# A minibinder against a Methylococcaceae DUF1018 protein

The surface this binder covers is a largely helical patch of aromatic and aliphatic side chains, bordered by charged ones. It belongs to a DUF1018 domain-containing protein from Methylococcaceae. Every structure here is computed, and every effect on binding is read from a predicted interface rather than measured.

Target sequence: MKHPKVDNRNRYYRQLQVGKEQLCWDDEFYYGIWLPLQGAILKNGKYSASTLSIGQLSQAVEKMKASGFKPTSKRKFTHDNKDWRAPRIAKINALWCALADAGKVEDKSQAACEAWCKKYTKKDRLQWSQSAQLNQCIEQLKQWAGRVGVKLEESQ

Starting binder, 92 residues: NKEEDRRFFELLIRLLRYLAKRRGKKAKKSEMQEAVDSLEENYYNPPNKKAFKKIFSFLSKRDRKMLIFFLEEMAKKFPKFFEIFLELIEEQ

Predicted structure:
């Protein structure tokens, strides 16, 4: 109802952006090297996924999914050497739940937590966030909990 | 086609410059960038094999794998030109 029948092209564009983020490719590599290699051409001075055929889009997504295209150097495109996000996201959720259990937050849901964090992460999902953004969310939630006397469980 | 060969050669140069930027502040970064400039200058001549070998010698093992993957993809479309670079790597 609020989502009219989605063009298959829009689904591929979303998958490419998620893949870019998961593989931690910067804009210079993705737009300047990866897309042209897949067959993208210039449009308005930029290489755009919109210039790829459906077949080219499918192949590009499959190359990302196969993870056989994880160049060793892509670890150097991010600040992450390991998947550290899971513990930090868990900390954010725990702080959010503690504030909600103390009556300081009306909506305990993860969606509300992610909406609150978005001013720091600039992302719709916490798992798409960078190290500094997640750290900032944690620090802001800790400061809020401290101000209102909410105590997080100490097994953290 | 010559226009497509040029387009993909320019993409190769872009990749090599991207990789050179990642060498940090060392003198090797400057030497690698100079070698990339030399390789780019000879597009319309036979490829500058010496410049390419020098560039390759400055790459880490991880960046070499990335470059080889890139060249193999290019060679599927333009084998005459890009197989020259793969042959130079095998001679190493």
């Amino acid at each position: 109802m609020k989502h009219p029948k989605v063009d298959n092209r829009n689904r591929y564009y979303r998958q490419l952006q998620v893949g870019k983020e998961q593989l931690c490719w910067d804009d210079e590599f993705y737009y300047g090297i990866w897309l042209p290699l897949q067959g993208a051409i210039l449009k308005n001075g930029k290489y755009s996924a919109s210039t790829l055929s459906i077949g080219q889009l499918s192949q590009a997504v499959e190359k990302m999914k196969a993870s056989g295209f994880k160049p060793t150097s892509k670890r150097k495109f991010t600040h992450d050497n390991k998947d550290w996000r899971a513990p930090r996201i868990a900390k954010i959720n725990a702080l959010w739940c503690a504030l909600a259990d103390a009556g300081k937050v009306e909506d305990k849901s993860q969606a509300a937590c992610e909406a609150w964090c978005k001013k720091y992460t600039k992302k719709d999902r916490l798992q798409w966030s960078q190290s500094a953004q997640l750290n900032q969310c944690i620090e802001q939630l800790k400061q809020w909990a401290g101000r209102v006397g909410v105590k997080l469980e100490e097994s953290q | 086609n010559k226009e497509e060969d040029r387009r993909f050669f320019e993409l190769l140069i872009r990749l090599l410059r991207y990789l050179a930027k990642r060498r940090g502040k060392k003198a090797k970064k400057s030497e690698m960038q100079e070698a990339v400039d030399s390789l780019e200058e000879n597009y319309y001549n036979p490829p500058n094999k010496k410049a390419f070998k020098k560039i390759f010698s400055f790459l880490s093992k991880r960046d070499r794998k990335m470059l080889i993957f890139f060249l193999e993809e290019m060679a599927k479309k333009f084998p005459k030109f890009f197989e020259i670079f793969l042959e130079l790597i095998e001679e190493q």

The binder meets the patch with helices 1 and 4, covering target F29, I33, P36 and L37. At the border, binder K21 pairs with target E28, and binder E73 with target K63. Each design edits the incumbent, the best binder so far, and is compared with it.

## The helix 1 face and its margins

Swapping in L11S+Y18E is predicted to make a far weaker binder, and the model finds no reliable placement for it. In the incumbent, L11 rests on target I33, P36 and L37, while Y18 hydrogen-bonds to target D26 and lies against E28, F29 and I33. Serine gives up nonpolar surface, and glutamate would put a negative charge beside two acidic residues. Either could be responsible, and neither is kept.

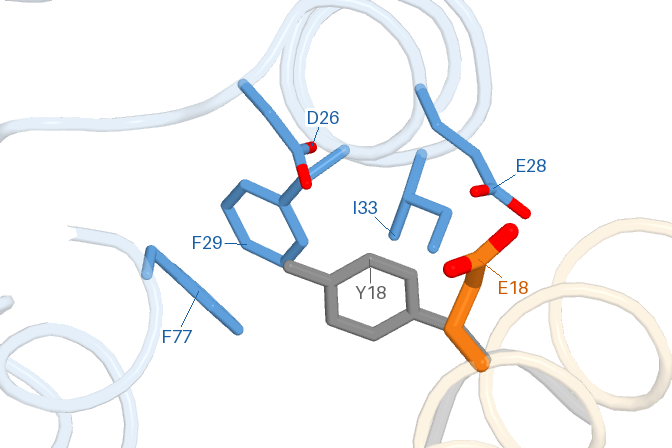
Y18E beside target D26, E28, F29, I33 and F77, with the old side chain gray, the new one orange and target residues blue. In every panel, a dashed line is a polar contact in that particular model; the discussion ignores those that don't recur across predictions.

After R62S, on helix 4, the predicted affinity is higher. The arginine only grazes target T72, and the serine has no consistent partner. The pose shifts, so that binder L15 gains target F29 and binder R14 stops packing against target G32. Removing a long side chain may let the binder settle differently. This design becomes the incumbent.

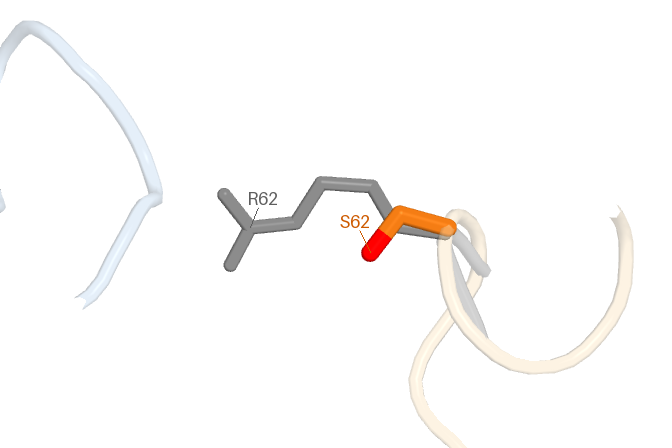
R62S, with no target residue near enough to draw.

Relative to the incumbent, R22Q seems to leave modelled complex formation about the same. R22, on helix 1, has no lasting contact in this pose, and glutamine merely brushes target D26, so little is lost or gained. Arginine stays.

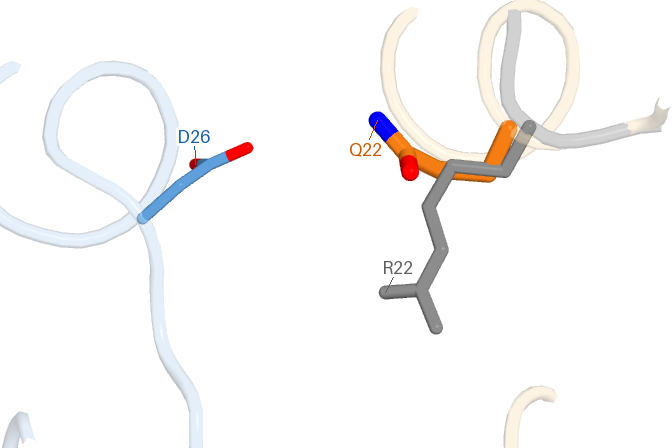
R22Q with target D26.

Introduced into this binder, L11K is a large predicted setback for binding. The leucine sits against target P36 and L37, whereas the lysine variant has no dependable pose. Burying a charge against these nonpolar residues is probably too costly, and the edit is dropped.

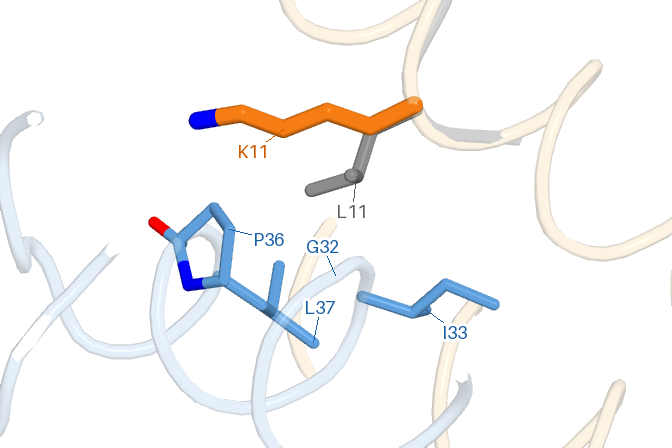
L11K with target G32, I33, P36 and L37.

Swapping in L11V is expected to weaken binding. Valine packs against target I33 in place of P36 and L37. It is still hydrophobic, but shorter and branched closer to the backbone, which suggests that reach matters here too. Leucine stays.

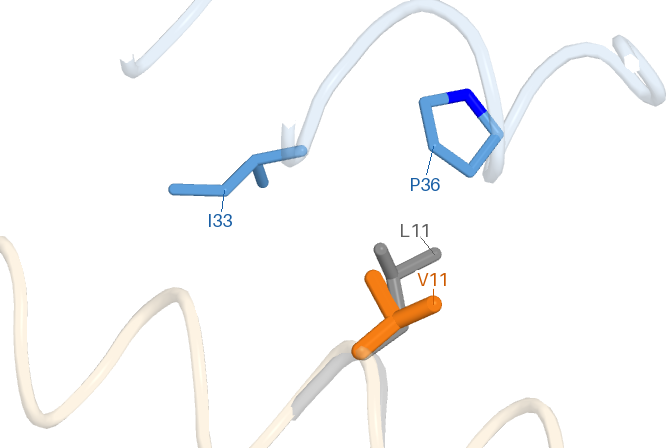
L11V with target I33 and P36.

After R14H, the computed affinity is about the same. Both residues hydrogen-bond from helix 1 to the backbone of target G32 and lie against I33, and histidine adds packing with G32. It appears to do arginine's job without improving on it, so the incumbent stands.

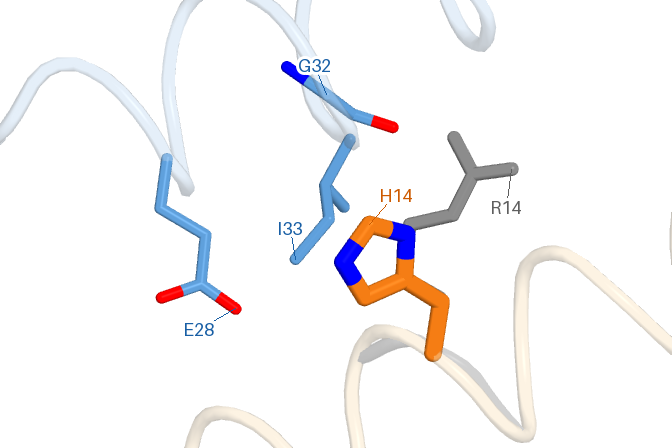
R14H with target E28, G32 and I33.

## Helix 4 and the surface around target L37

Relative to the incumbent, F69N is predicted to favor complex formation. The phenylalanine leans on target K63, while the asparagine makes no persistent contact. A small polar residue may suit this charged margin better than a ring, though the contacts alone do not explain the gain. F69N is carried forward.

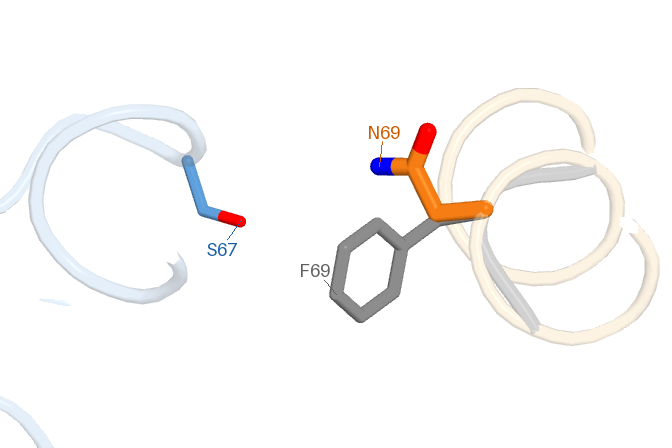
F69N with target S67.

Introduced next, F70M is a predicted improvement for binding. The ring touches target I33 and L37, whereas methionine reaches F29 and W34 while retaining L37. Binder E73 also gains a hydrogen bond to target Q38. A flexible nonpolar chain plausibly follows this surface better than a rigid ring. F70M joins the incumbent.

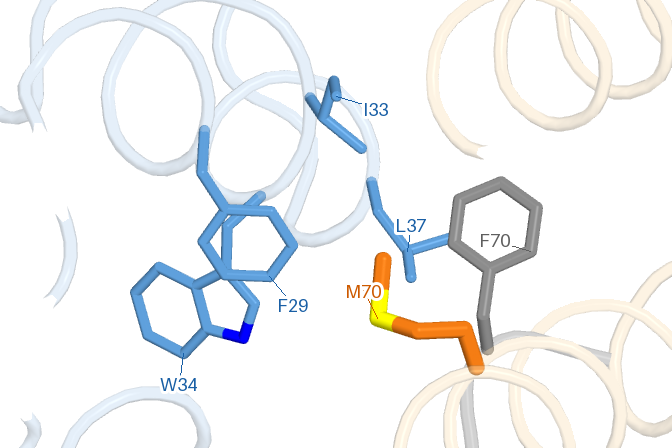
F70M with target F29, I33, W34 and L37.

Swapping in L11Y+M70I gives a weaker binder in the prediction. Tyrosine retains leucine's partners, target P36 and L37, but isoleucine holds only target F29, losing W34 and L37. Binder E73 also loses its packing with L37. Elsewhere, binder K61 meets target E106, and binder R22 pairs with target D101 while nearing the like charge of K108. Reduced packing at position 70 is a plausible cause, but the two edits cannot be separated. Neither is kept.

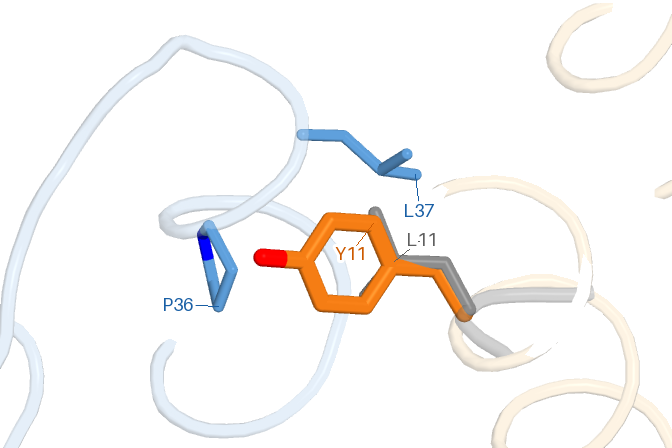
L11Y with target P36 and L37.

After F8Y, on helix 1, the predicted affinity is essentially unchanged. Either ring rests on target L37, and the added hydroxyl appears to contribute little. The incumbent retains F8.

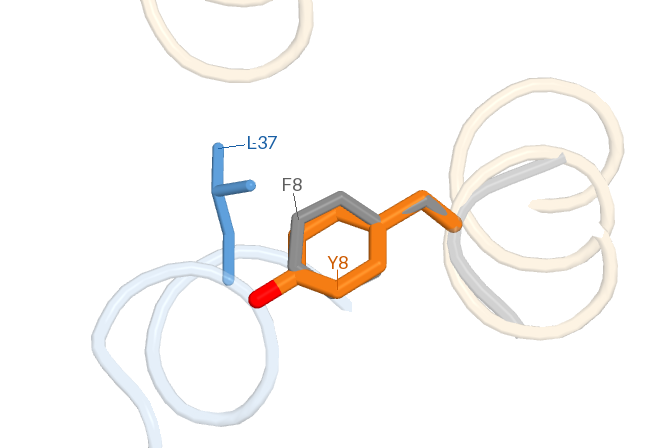
F8Y with target L37.

## Helix 5, outside the contact surface

Relative to the incumbent, K80Q seems to disfavor the modelled complex. Neither residue stays in contact with the target, so there is no direct explanation. Elsewhere, binder M70 loses target F29, and binder R22 forms a salt bridge to target D101 close to K108, so the effect may be indirect. K80 stays.

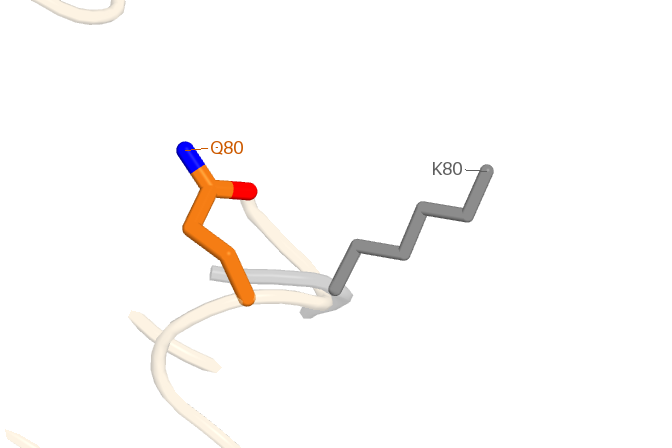
K80Q, with no target residue near enough to draw.

## Along the target from D26 to L37

Introduced into the incumbent, Y18R is a major setback for predicted binding. Tyrosine hydrogen-bonds to target D26 and packs against D26, E28, F29 and I33. Arginine makes a salt bridge with D26 and retains E28 and F29, but loses I33 and lies near the positive target K108. Binder R22 also approaches K108 as it pairs with target D101. The salt bridges apparently cannot offset the lost ring and the crowding of positive charge. Tyrosine stays.

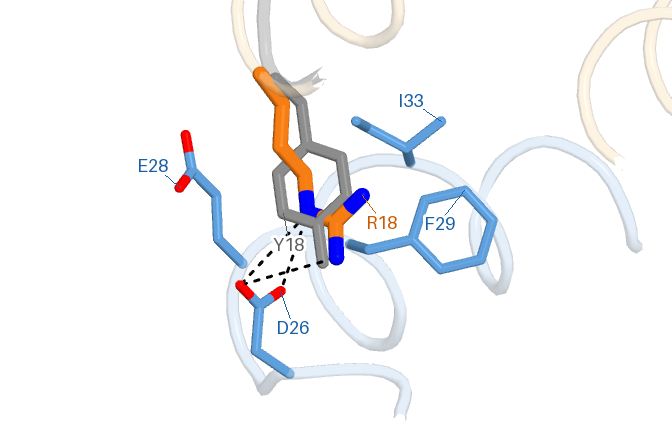
Y18R with target D26, E28, F29 and I33.

Swapping in L15N, on helix 1, is expected to leave the binder far weaker. Leucine covers target F29 and I33, and with asparagine the binder cannot be placed with confidence. The two side chains are similar in size, so a polar amide on a nonpolar surface is the likely problem. The edit is dropped.

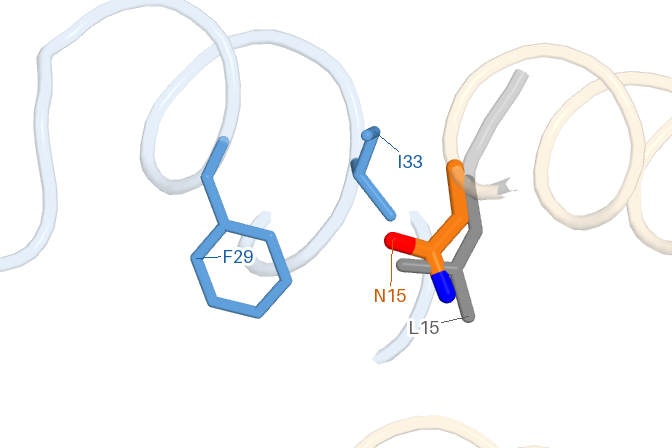
L15N with target F29 and I33.

After L11R, the computed affinity is much lower. Leucine's fit against target P36 and L37 gives way to an uncertain pose. As with lysine, a long charged side chain seems ill suited to this hydrophobic spot, and L11 stays.

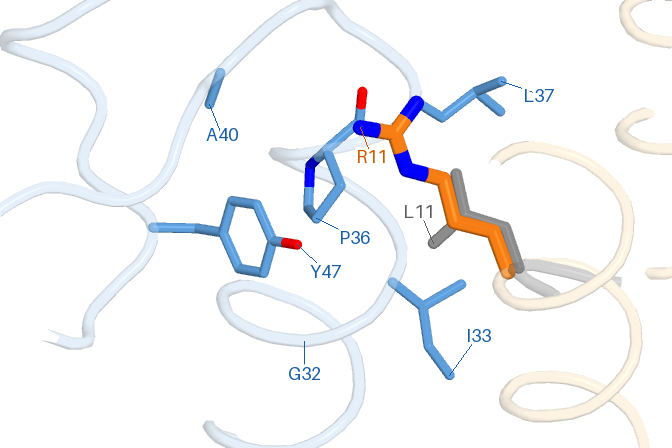
L11R with target G32, I33, P36, L37, A40 and Y47.

Relative to the incumbent, F8L+M66Q is predicted to favor complex formation. L8 only skims target L37, where the ring packs, and Q66 on helix 4 preserves methionine's contact with target F29. Binder K61 gains target E106, and binder R22 pairs with target D101 near K108. These contacts also arise in designs that fare worse, so they do not by themselves explain the gain, and neither edit can be credited alone. Both are kept.

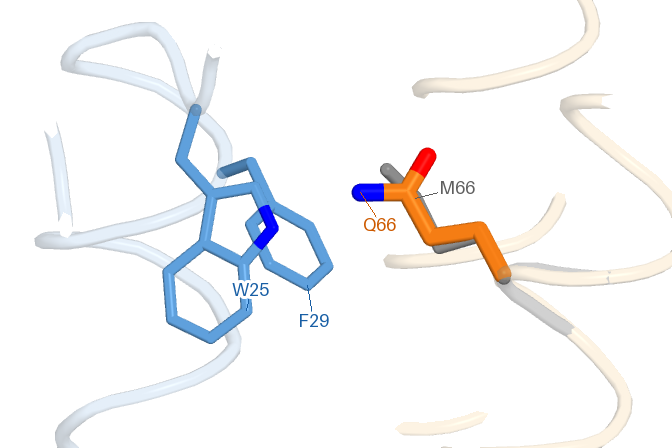
M66Q with target W25 and F29.

## The whole interface

The best design is F8L+R62S+M66Q+F69N+F70M, predicted to bind far better than the starting binder.

Final sequence: NKEEDRRLFELLIRLLRYLAKRRGKKAKKSEMQEAVDSLEENYYNPPNKKAFKKIFSFLSKSDRKQLINMLEEMAKKFPKFFEIFLELIEEQ

Its confidently modelled interface extends to a target loop. Binder K61 and K65 form salt bridges with target E106 and D107 respectively, and the backbone of binder S62 hydrogen-bonds to that of E106.

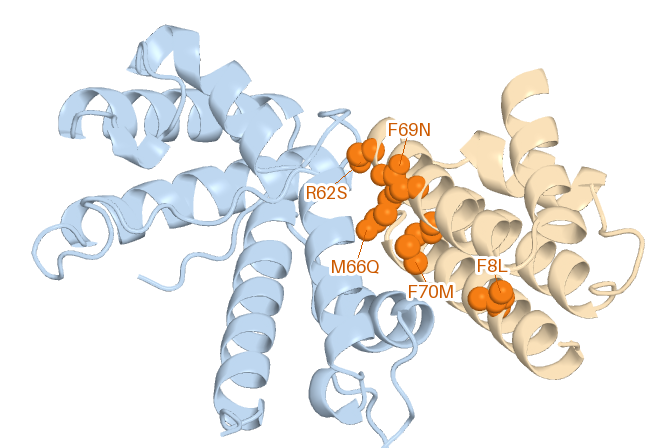
The final complex, with the target pale blue, the binder pale orange and side chains that differ from the start as orange spheres.

The predictions favor a nonpolar center over target F29, I33, W34, P36 and L37, carried by binder leucines at 11 and 15 and a flexible methionine at 70. They favor tyrosine at binder position 18, where it combines ring packing with a hydrogen bond to target D26. At the binder's margins, small polar residues suit 62 and 69, arginine or histidine serves at 14, and K21 and E73 complement target E28 and K63.

They disfavor charge or a shorter side chain at binder position 11, a polar amide at 15, arginine at 18 and, for less clear reasons, glutamine at 80. On this surface, a new salt bridge appears to be a poor trade for close hydrophobic packing.